Researcher: The target is 8-oxo-dGTP diphosphatase from Actinomycetes: MTGRSVVAGVLVRDDRVLLGHRSPSRRWYPDVWDFPGGHVEPGEDGAAALARELREEVGVTPREAEPVLTVDDGDVHLVLYVVRAWDGDPRDLQPDEHDELRWVTAAELRGLRLAHPSYAGLVQRLVGPGPARDRAAAD

The starting design is a 70-residue minibinder: EPPLTEEQQRKGYQLAQFSDEEYDKAEALYEKHGLVNDEPDPSVFAYKLQKFFDEHRDEAAALGLFKPAQ

Predicted complex (target, then binder):
Amino acid sequence: MTGRSVVAGVLVRDDRVLLGHRSPSRRWYPDVWDFPGGHVEPGEDGAAALARELREEVGVTPREAEPVLTVDDGDVHLVLYVVRAWDGDPRDLQPDEHDELRWVTAAELRGLRLAHPSYAGLVQRLVGPGPARDRAAAD
Amino acid sequence: EPPLTEEQQRKGYQLAQFSDEEYDKAEALYEKHGLVNDEPDPSVFAYKLQKFFDEHRDEAAALGLFKPAQ
């Protein structure tokens, strides 16, 4: 096993993704915007871990999830999933860990302190203006 | 107030994965070695602490915080 196996879910609604703001009271790495997610536990695969974490943190059960980016730095193995369909309404079920959930566009996301450097490029690809033809008339 | 560098983000993200119990072990380890938390920006302190653990990797690995150095 390489270091920590982490999964995170990029919930997509229209042209927006759901981020949580790590509470200013967190001892380590506060005040950054992160996707909901967490560790893969022993005996769990990544999709199962993602479903558990989304249910625990934001109260949703994904109906589908597609892995779209893997980042591995030797200590953290992170798989980011895009989630386009779910049951439940997202809400903050862990208010000690996050003090805000926010639906943001790719443009708004670039103004935020993000938890991981991979997030901006990924979100741009998922919901941002694509090469010339996807968002030519975006308001 | 300054934006985080990509390296600060990677190191902060690594530490963000710790449980409360792992945080307590990490604090005990760096206090044992005399590291003081005098950095006012907690995200910059997370980076400094990660450098400390890289330098003391075997002890940190014995606590289960990181895998052994290779």

How does it sit?

Modeller: Every structure and outcome here is a computed estimate, not a measurement. The binder's first helix supplies much of the interface. Its Gln9 hydrogen-bonds to target Tyr29 and Leu114, and its Tyr13 rests against target Val76, Leu78, Ala115 and His116. Binder Leu15, Tyr23 and Leu49 help surround target Trp28, while acidic residues in the second helix pair with target Arg4 and Arg27.

Researcher: What happens with binder mutations Leu4 to Gln, Asp41 to Gln and Leu49 to Ser?

Modeller: Loop residue Leu4 touches target Tyr29 and Arg113, loop residue Asp41 grazes that arginine, and third-helix Leu49 meets target Trp28. Predicted affinity falls sharply, and no reliable pose emerges. Making both leucines polar probably costs hydrophobic packing, though no mutation is isolated. The start remains the current lead.

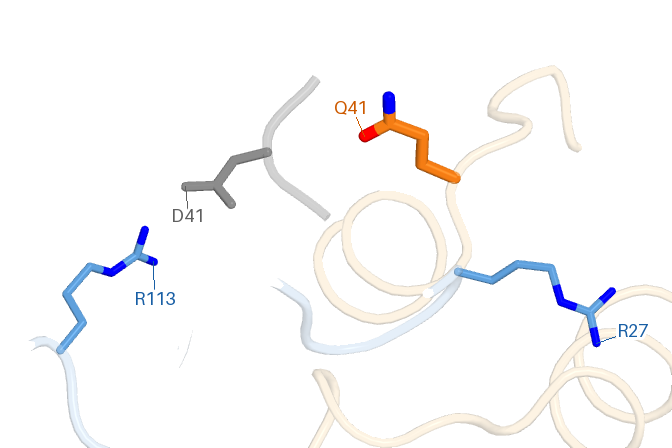
Asp41 to Gln, overlaid on the earlier pose near target Arg27 and Arg113, with the old side chain gray, the new orange and the target's residues blue. Dashes in these pictures mark polar contacts in a single prediction; the description keeps to bonds found in a majority of the models.

Researcher: And Gln17 to Asn, Ser43 to Val and Lys67 to His?

Modeller: First-helix Gln17 contacts target Arg4 and Val6, third-helix Ser43 brushes target Arg113, and tail residue Lys67 touches target Thr2. Predicted affinity falls. Asn17 trades target Arg4 for a backbone hydrogen bond to target His39, Val43 meets target Tyr29 and Arg113, and His67 hydrogen-bonds to target Thr2, Gly3 and Asp75. These contacts don't explain the decline.

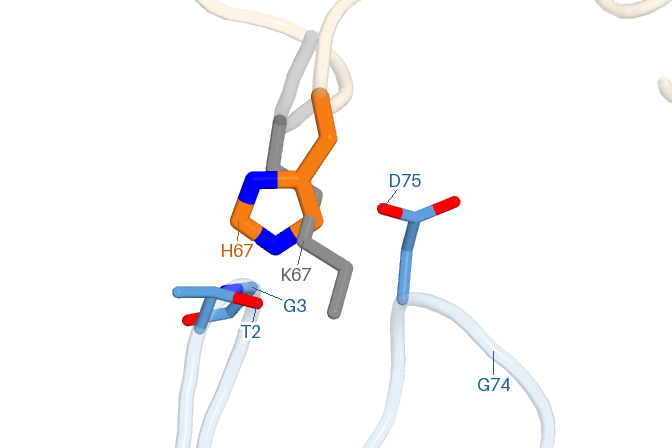
Lys67 to His beside target Thr2, Gly3, Gly74 and Asp75.

Researcher: What about Leu4 to Asp, Gln9 to Ile and Pro42 to Lys?

Modeller: Leu4 lies against target Tyr29 and Arg113, Gln9 bonds to the backbone of target Leu114, and third-helix Pro42 touches target Pro30. This mutant's predicted affinity falls. Asp4 gains a salt bridge to target Arg113 and Lys42 keeps the proline's contact, but binder Phe18 leaves target Trp28. Ile9 has no side-chain amide to bond with target Leu114, which may contribute.

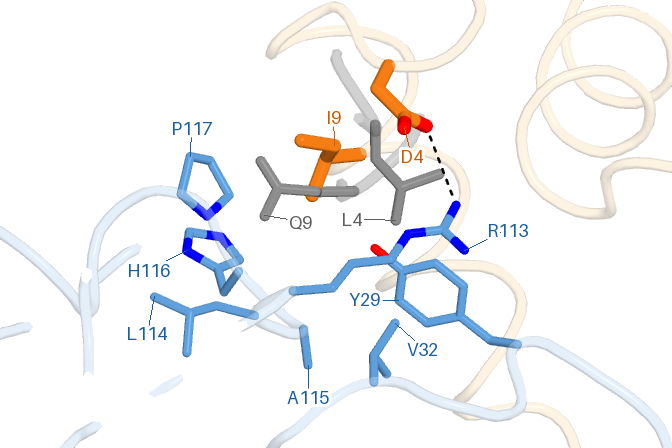
Gln9 to Ile and Leu4 to Asp near target Tyr29, Arg113, Leu114, His116 and Pro117.

Researcher: Gly12 to Asn, Phe18 to Leu and Lys67 to Arg?

Modeller: First-helix Gly12 skims target Tyr29, loop residue Phe18 contacts target Arg4 and Trp28, and Lys67 meets target Thr2. Predicted affinity holds about level. Asn12 packs against target Tyr29 and Arg67 pairs with target Asp75, but Leu18 loses most contact and binder Gln9 loses its hold on target Tyr29 and His116. Gains and losses may cancel.

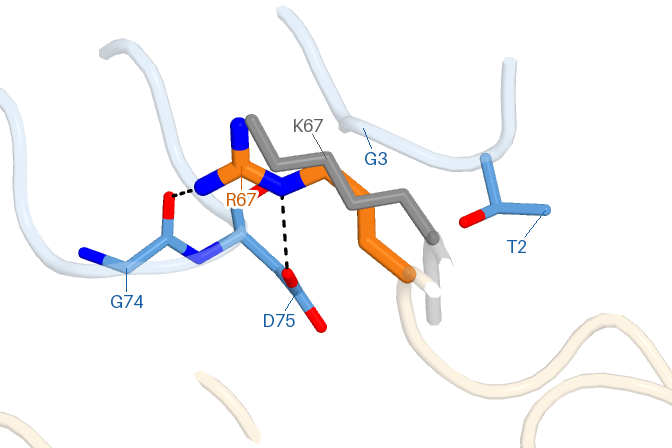
Lys67 to Arg with target Thr2, Gly3, Gly74 and Asp75.

Researcher: What does Gln17 to Asn do alone?

Modeller: Gln17 lies against target Arg4 and Val6. Predicted affinity is essentially unchanged. The shorter amide keeps the valine contact, and its backbone bonds to target His39. The earlier decline with Asn17 therefore probably involves the mutations at binder positions 43 or 67.

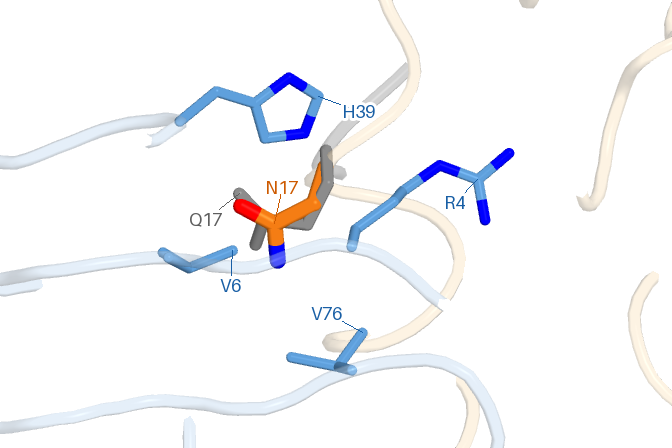
Gln17 to Asn among target Arg4, Val6, His39 and Val76.

Researcher: And Tyr13 to Phe?

Modeller: Tyr13 covers target Val76, Leu78, Ala115 and His116. There is little change in predicted affinity, so the start is still the current lead. Phe13 keeps all those contacts, suggesting that the ring matters more than its hydroxyl on this largely nonpolar patch.

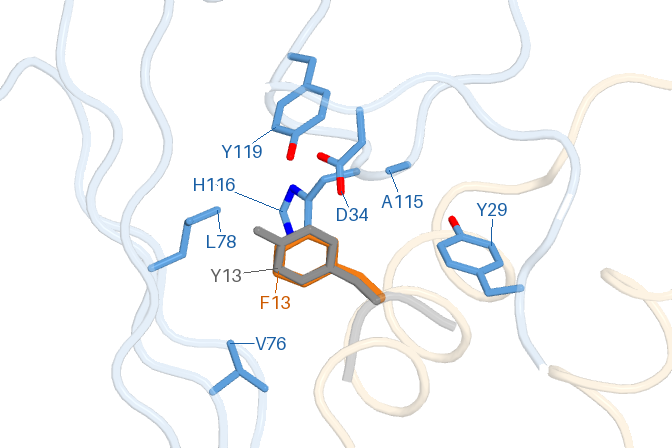
Tyr13 to Phe against target Val76, Leu78, Ala115 and His116.

Researcher: How about Phe66 to Leu?

Modeller: Phe66, in the tail, only grazes target Asp75. Predicted affinity rises, and this mutant becomes the current lead. Leu66 is just as peripheral, but binder Gln14, Gln17 and Ser43 gain contacts with target Asp73, Val76 and Pro30, respectively, while binder Phe18 and Ala26 leave target Trp28. The smaller side chain may let the binder settle differently.

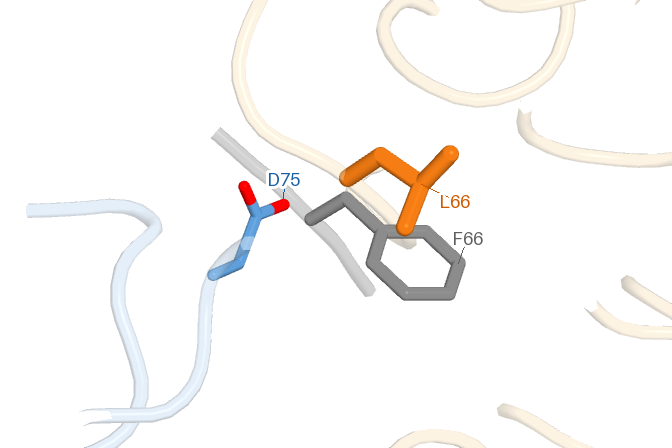
Phe66 to Leu near target Asp75.

Researcher: Glu6 to Phe, Tyr13 to Phe and Leu66 to Val?

Modeller: First-helix Glu6 touches target Pro117, Tyr13 covers its nonpolar patch, and Leu66 brushes target Asp75. Predicted affinity falls steeply. The replacements keep those contacts, but binder Gln17 loses a hydrogen bond to target Arg4, and binder Arg57 a salt bridge to target Asp75. Since Phe13 alone is neutral in the starting design, suspicion rests on the other mutations or the combination.

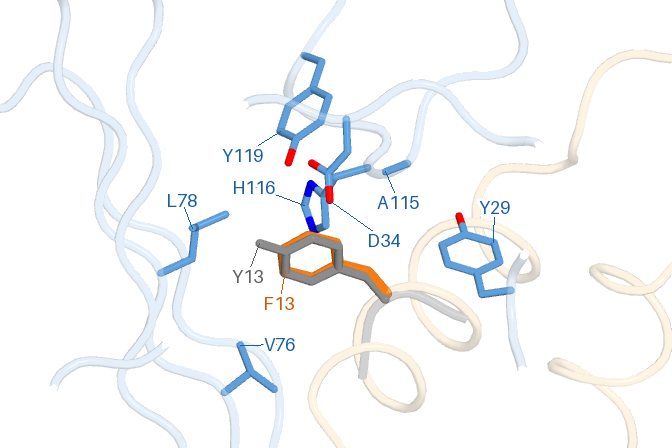
Tyr13 to Phe with target Val76, Leu78, Ala115 and His116.

Researcher: What comes of Asp41 to Glu?

Modeller: In the current lead, Asp41 forms a salt bridge with target Arg113. Predicted affinity falls. Glu41 finds no lasting partner, and contacts shift along the first helix. The charge is the same, so the extra length probably misplaces the carboxylate.

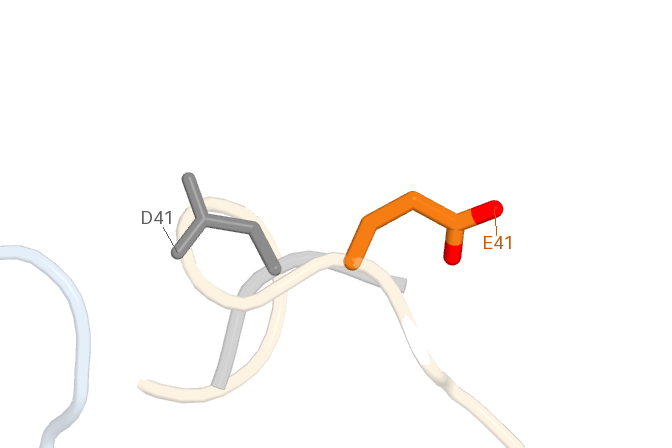
Asp41 to Glu, with the old binder overlaid on the new pose and no target residue close enough to draw.

Researcher: And Glu1 to Pro, Phe53 to Leu and Leu65 to Asp?

Modeller: Terminal Glu1 pairs with target Arg113, third-helix Phe53 has no stable target contact, and the backbone of fourth-helix Leu65 bonds to target Arg4. Predicted affinity rises, and all three mutations join Leu66 in the current lead. Pro1 touches target Arg113 without the salt bridge, and neither Leu53 nor Asp65 steadily engages the target. Binder Leu15 gains a backbone hydrogen bond to target Trp28, but other contacts disappear, leaving the cause unclear.

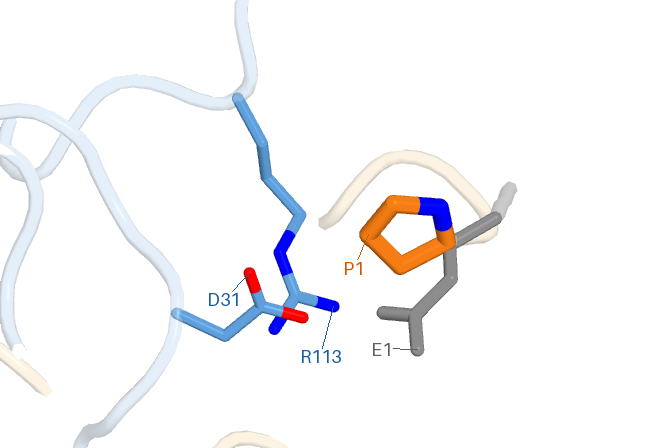
Glu1 to Pro beside target Asp31 and Arg113.

Researcher: Leu4 to Asp, Gln14 to Lys and Ala16 to Leu?

Modeller: Leu4 touches target Arg113. In the first helix, Gln14 meets target Asp73 and Val76, and Ala16 meets target Tyr29. Predicted affinity falls a long way, with no dependable pose. Leucine may crowd a space suited to alanine, though either other mutation could contribute.

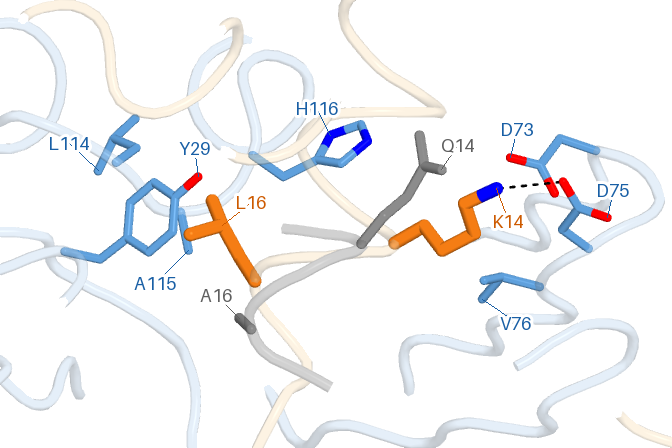
Gln14 to Lys and Ala16 to Leu near target Tyr29, Asp73 and Val76.

Researcher: What about Gln14 to Tyr?

Modeller: Gln14 sits against target Asp73 and Val76. Predicted affinity falls sharply, and the binder's placement becomes uncertain. A bulky, rigid ring probably cannot fit where the flexible amide does.

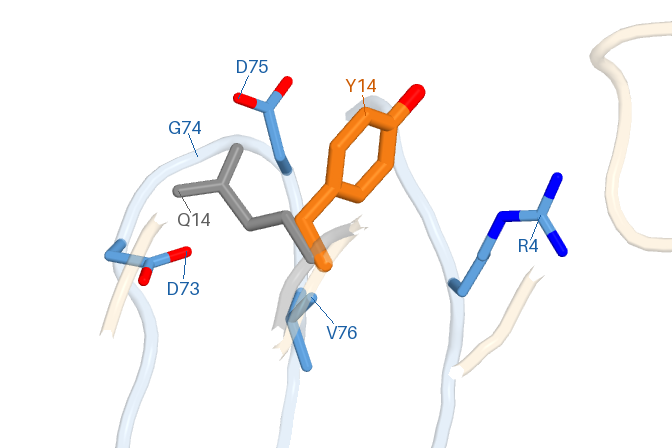
Gln14 to Tyr beside target Asp73, Asp75 and Val76.

Researcher: Gly12 to Asn, Tyr13 to Phe and Ser43 to Pro?

Modeller: Gly12 grazes target Tyr29, Tyr13 occupies its usual patch, and Ser43 touches target Tyr29 and bonds to the backbone of target Pro30. The fall in predicted affinity is large. All the replacements contact target Tyr29, but Pro43 lacks serine's hydrogen bond, and binder Gln9 and Leu15 lose backbone bonds to the same target loop. Proline may disturb this region, although its effect isn't isolated.

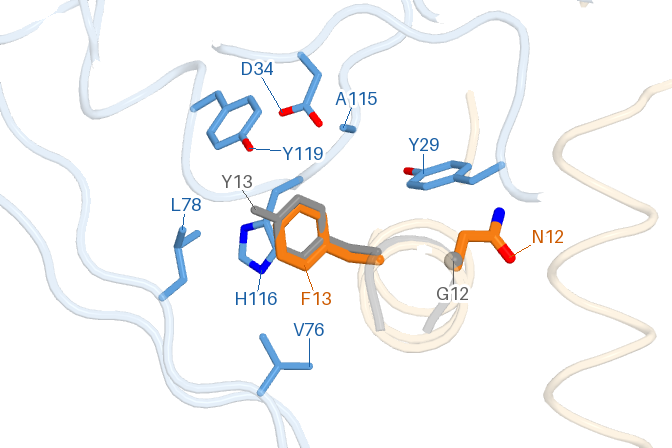
Tyr13 to Phe and Gly12 to Asn among target Tyr29, Val76, Leu78 and His116.

Researcher: And Tyr13 to Asp?

Modeller: The ring contacts target Val76, Leu78, Ala115 and His116. Predicted affinity falls heavily, leaving no trustworthy pose. Unlike phenylalanine, aspartate removes the ring and brings a charge to a mostly nonpolar surface, which likely explains the difference.

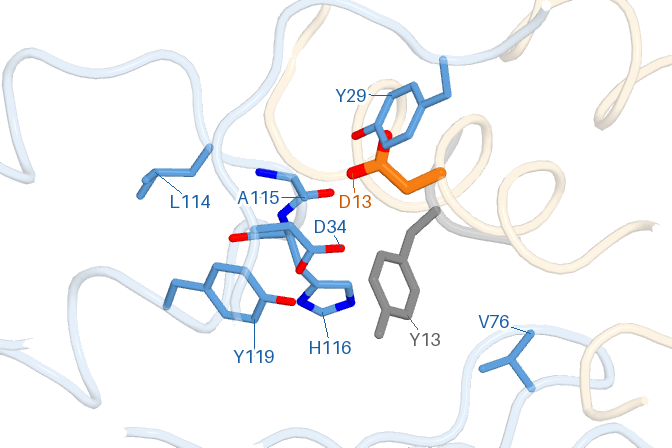
Tyr13 to Asp, overlaid on the earlier pose near target Asp34, Val76, Ala115 and His116.

Researcher: How do Leu15 to Val, Glu27 to Ser and Pro42 to Tyr fare?

Modeller: Leu15 packs against and hydrogen-bonds to target Trp28, second-helix Glu27 now only brushes target Arg27, and Pro42 meets target Pro30. Predicted affinity falls far below the current lead's, and no clear pose forms. Valine suits helices less well than leucine, and tyrosine may crowd the target loop, but the causes can't be separated.

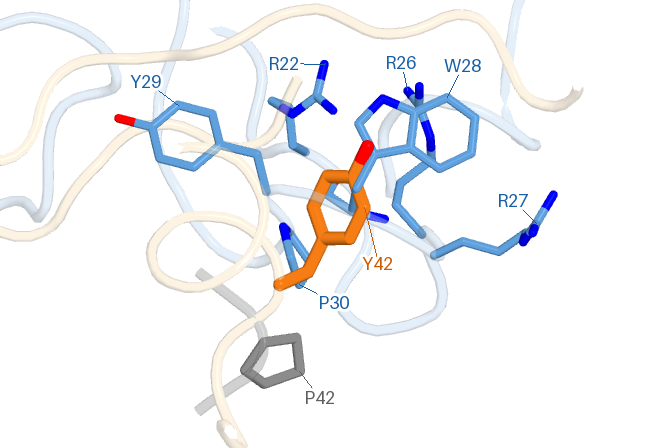
Pro42 to Tyr, overlaid on the earlier pose near target Trp28, Tyr29 and Pro30.

Researcher: Arg10 to Glu, Tyr13 to Gln and Ala16 to Glu?

Modeller: First-helix Arg10 pairs with target Asp73 and touches target Pro117, Tyr13 covers its patch, and Ala16 faces target Tyr29. Predicted affinity falls steeply, without a reliable pose. Likely contributors are repulsion from target Asp73, the missing ring and a larger, charged residue replacing alanine.

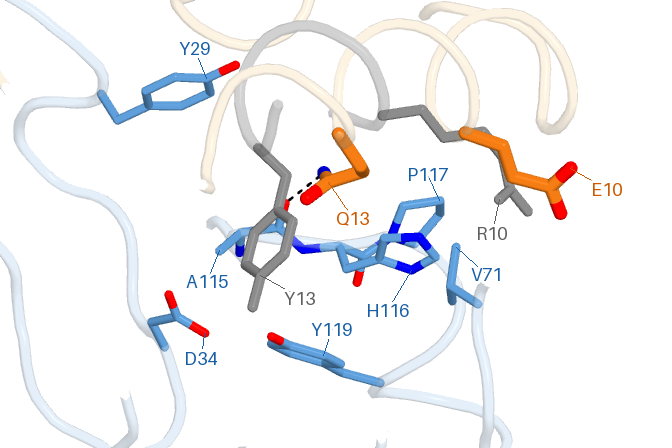
Tyr13 to Gln and Arg10 to Glu near target Val71, Ala115, His116 and Pro117.

Researcher: What about Arg10 to Lys, Gln14 to Gly and Tyr23 to Ile?

Modeller: Arg10 and Gln14 both contact target Asp73, and second-helix Tyr23 rests on target Trp28. This mutant's predicted affinity falls greatly, and its placement is unresolved. Lysine keeps the charge but changes the geometry, glycine may loosen the helix, and isoleucine gives up aromatic packing. Any of these could matter.

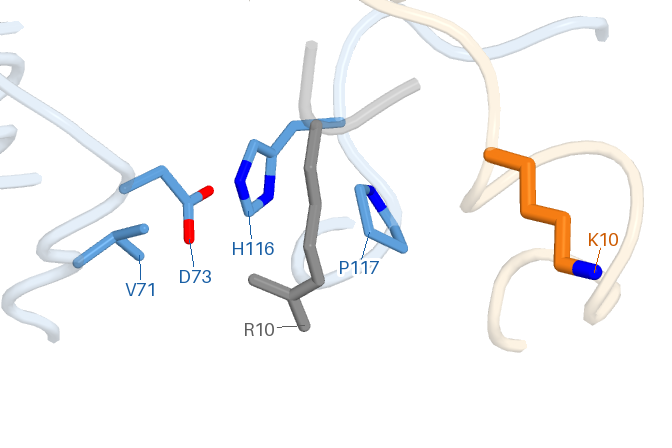
Arg10 to Lys, overlaid on the earlier pose near target Val71, Asp73, His116 and Pro117.

Researcher: Which design ranks highest overall?

Modeller: The one carrying Glu1 to Pro, Phe53 to Leu, Leu65 to Asp and Phe66 to Leu. Its predicted affinity is far above the start's, and its interface is modelled with confidence. Its sequence is: PPPLTEEQQRKGYQLAQFSDEEYDKAEALYEKHGLVNDEPDPSVFAYKLQKFLDEHRDEAAALGDLKPAQ

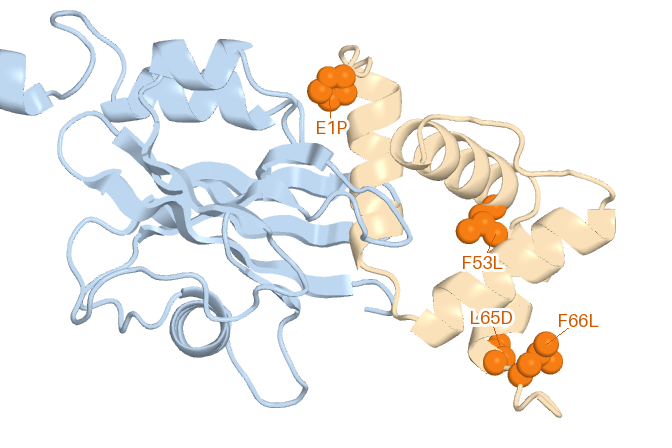
The whole final complex, with the target pale blue, the binder pale orange and side chains that differ from the start as orange spheres.

Researcher: So what does this target want from a binder?

Modeller: The predictions favor preserving the first helix's binding face. Binder position 13 suits an aromatic ring, tyrosine or phenylalanine, against target Val76 and Leu78. Position 14 prefers glutamine to tyrosine beside target Asp73, while 17 accepts glutamine or asparagine. Combined mutants suggest, less firmly, keeping binder Gln9 for hydrogen bonding, Arg10 for its salt bridge and a small Ala16.

Elsewhere, the predictions favor aspartate over glutamate at binder position 41, opposite target Arg113. More tentatively, they favor binder Leu15 and Tyr23 around target Trp28, and binder Pro42 and Ser43 beside target Pro30.

The predicted gains come from outside the central interface, with only binder Leu66 isolated as a cause, and not every peripheral mutation helps. Above all, the predictions favor avoiding a negative charge at binder position 13 or a bulky ring at 14.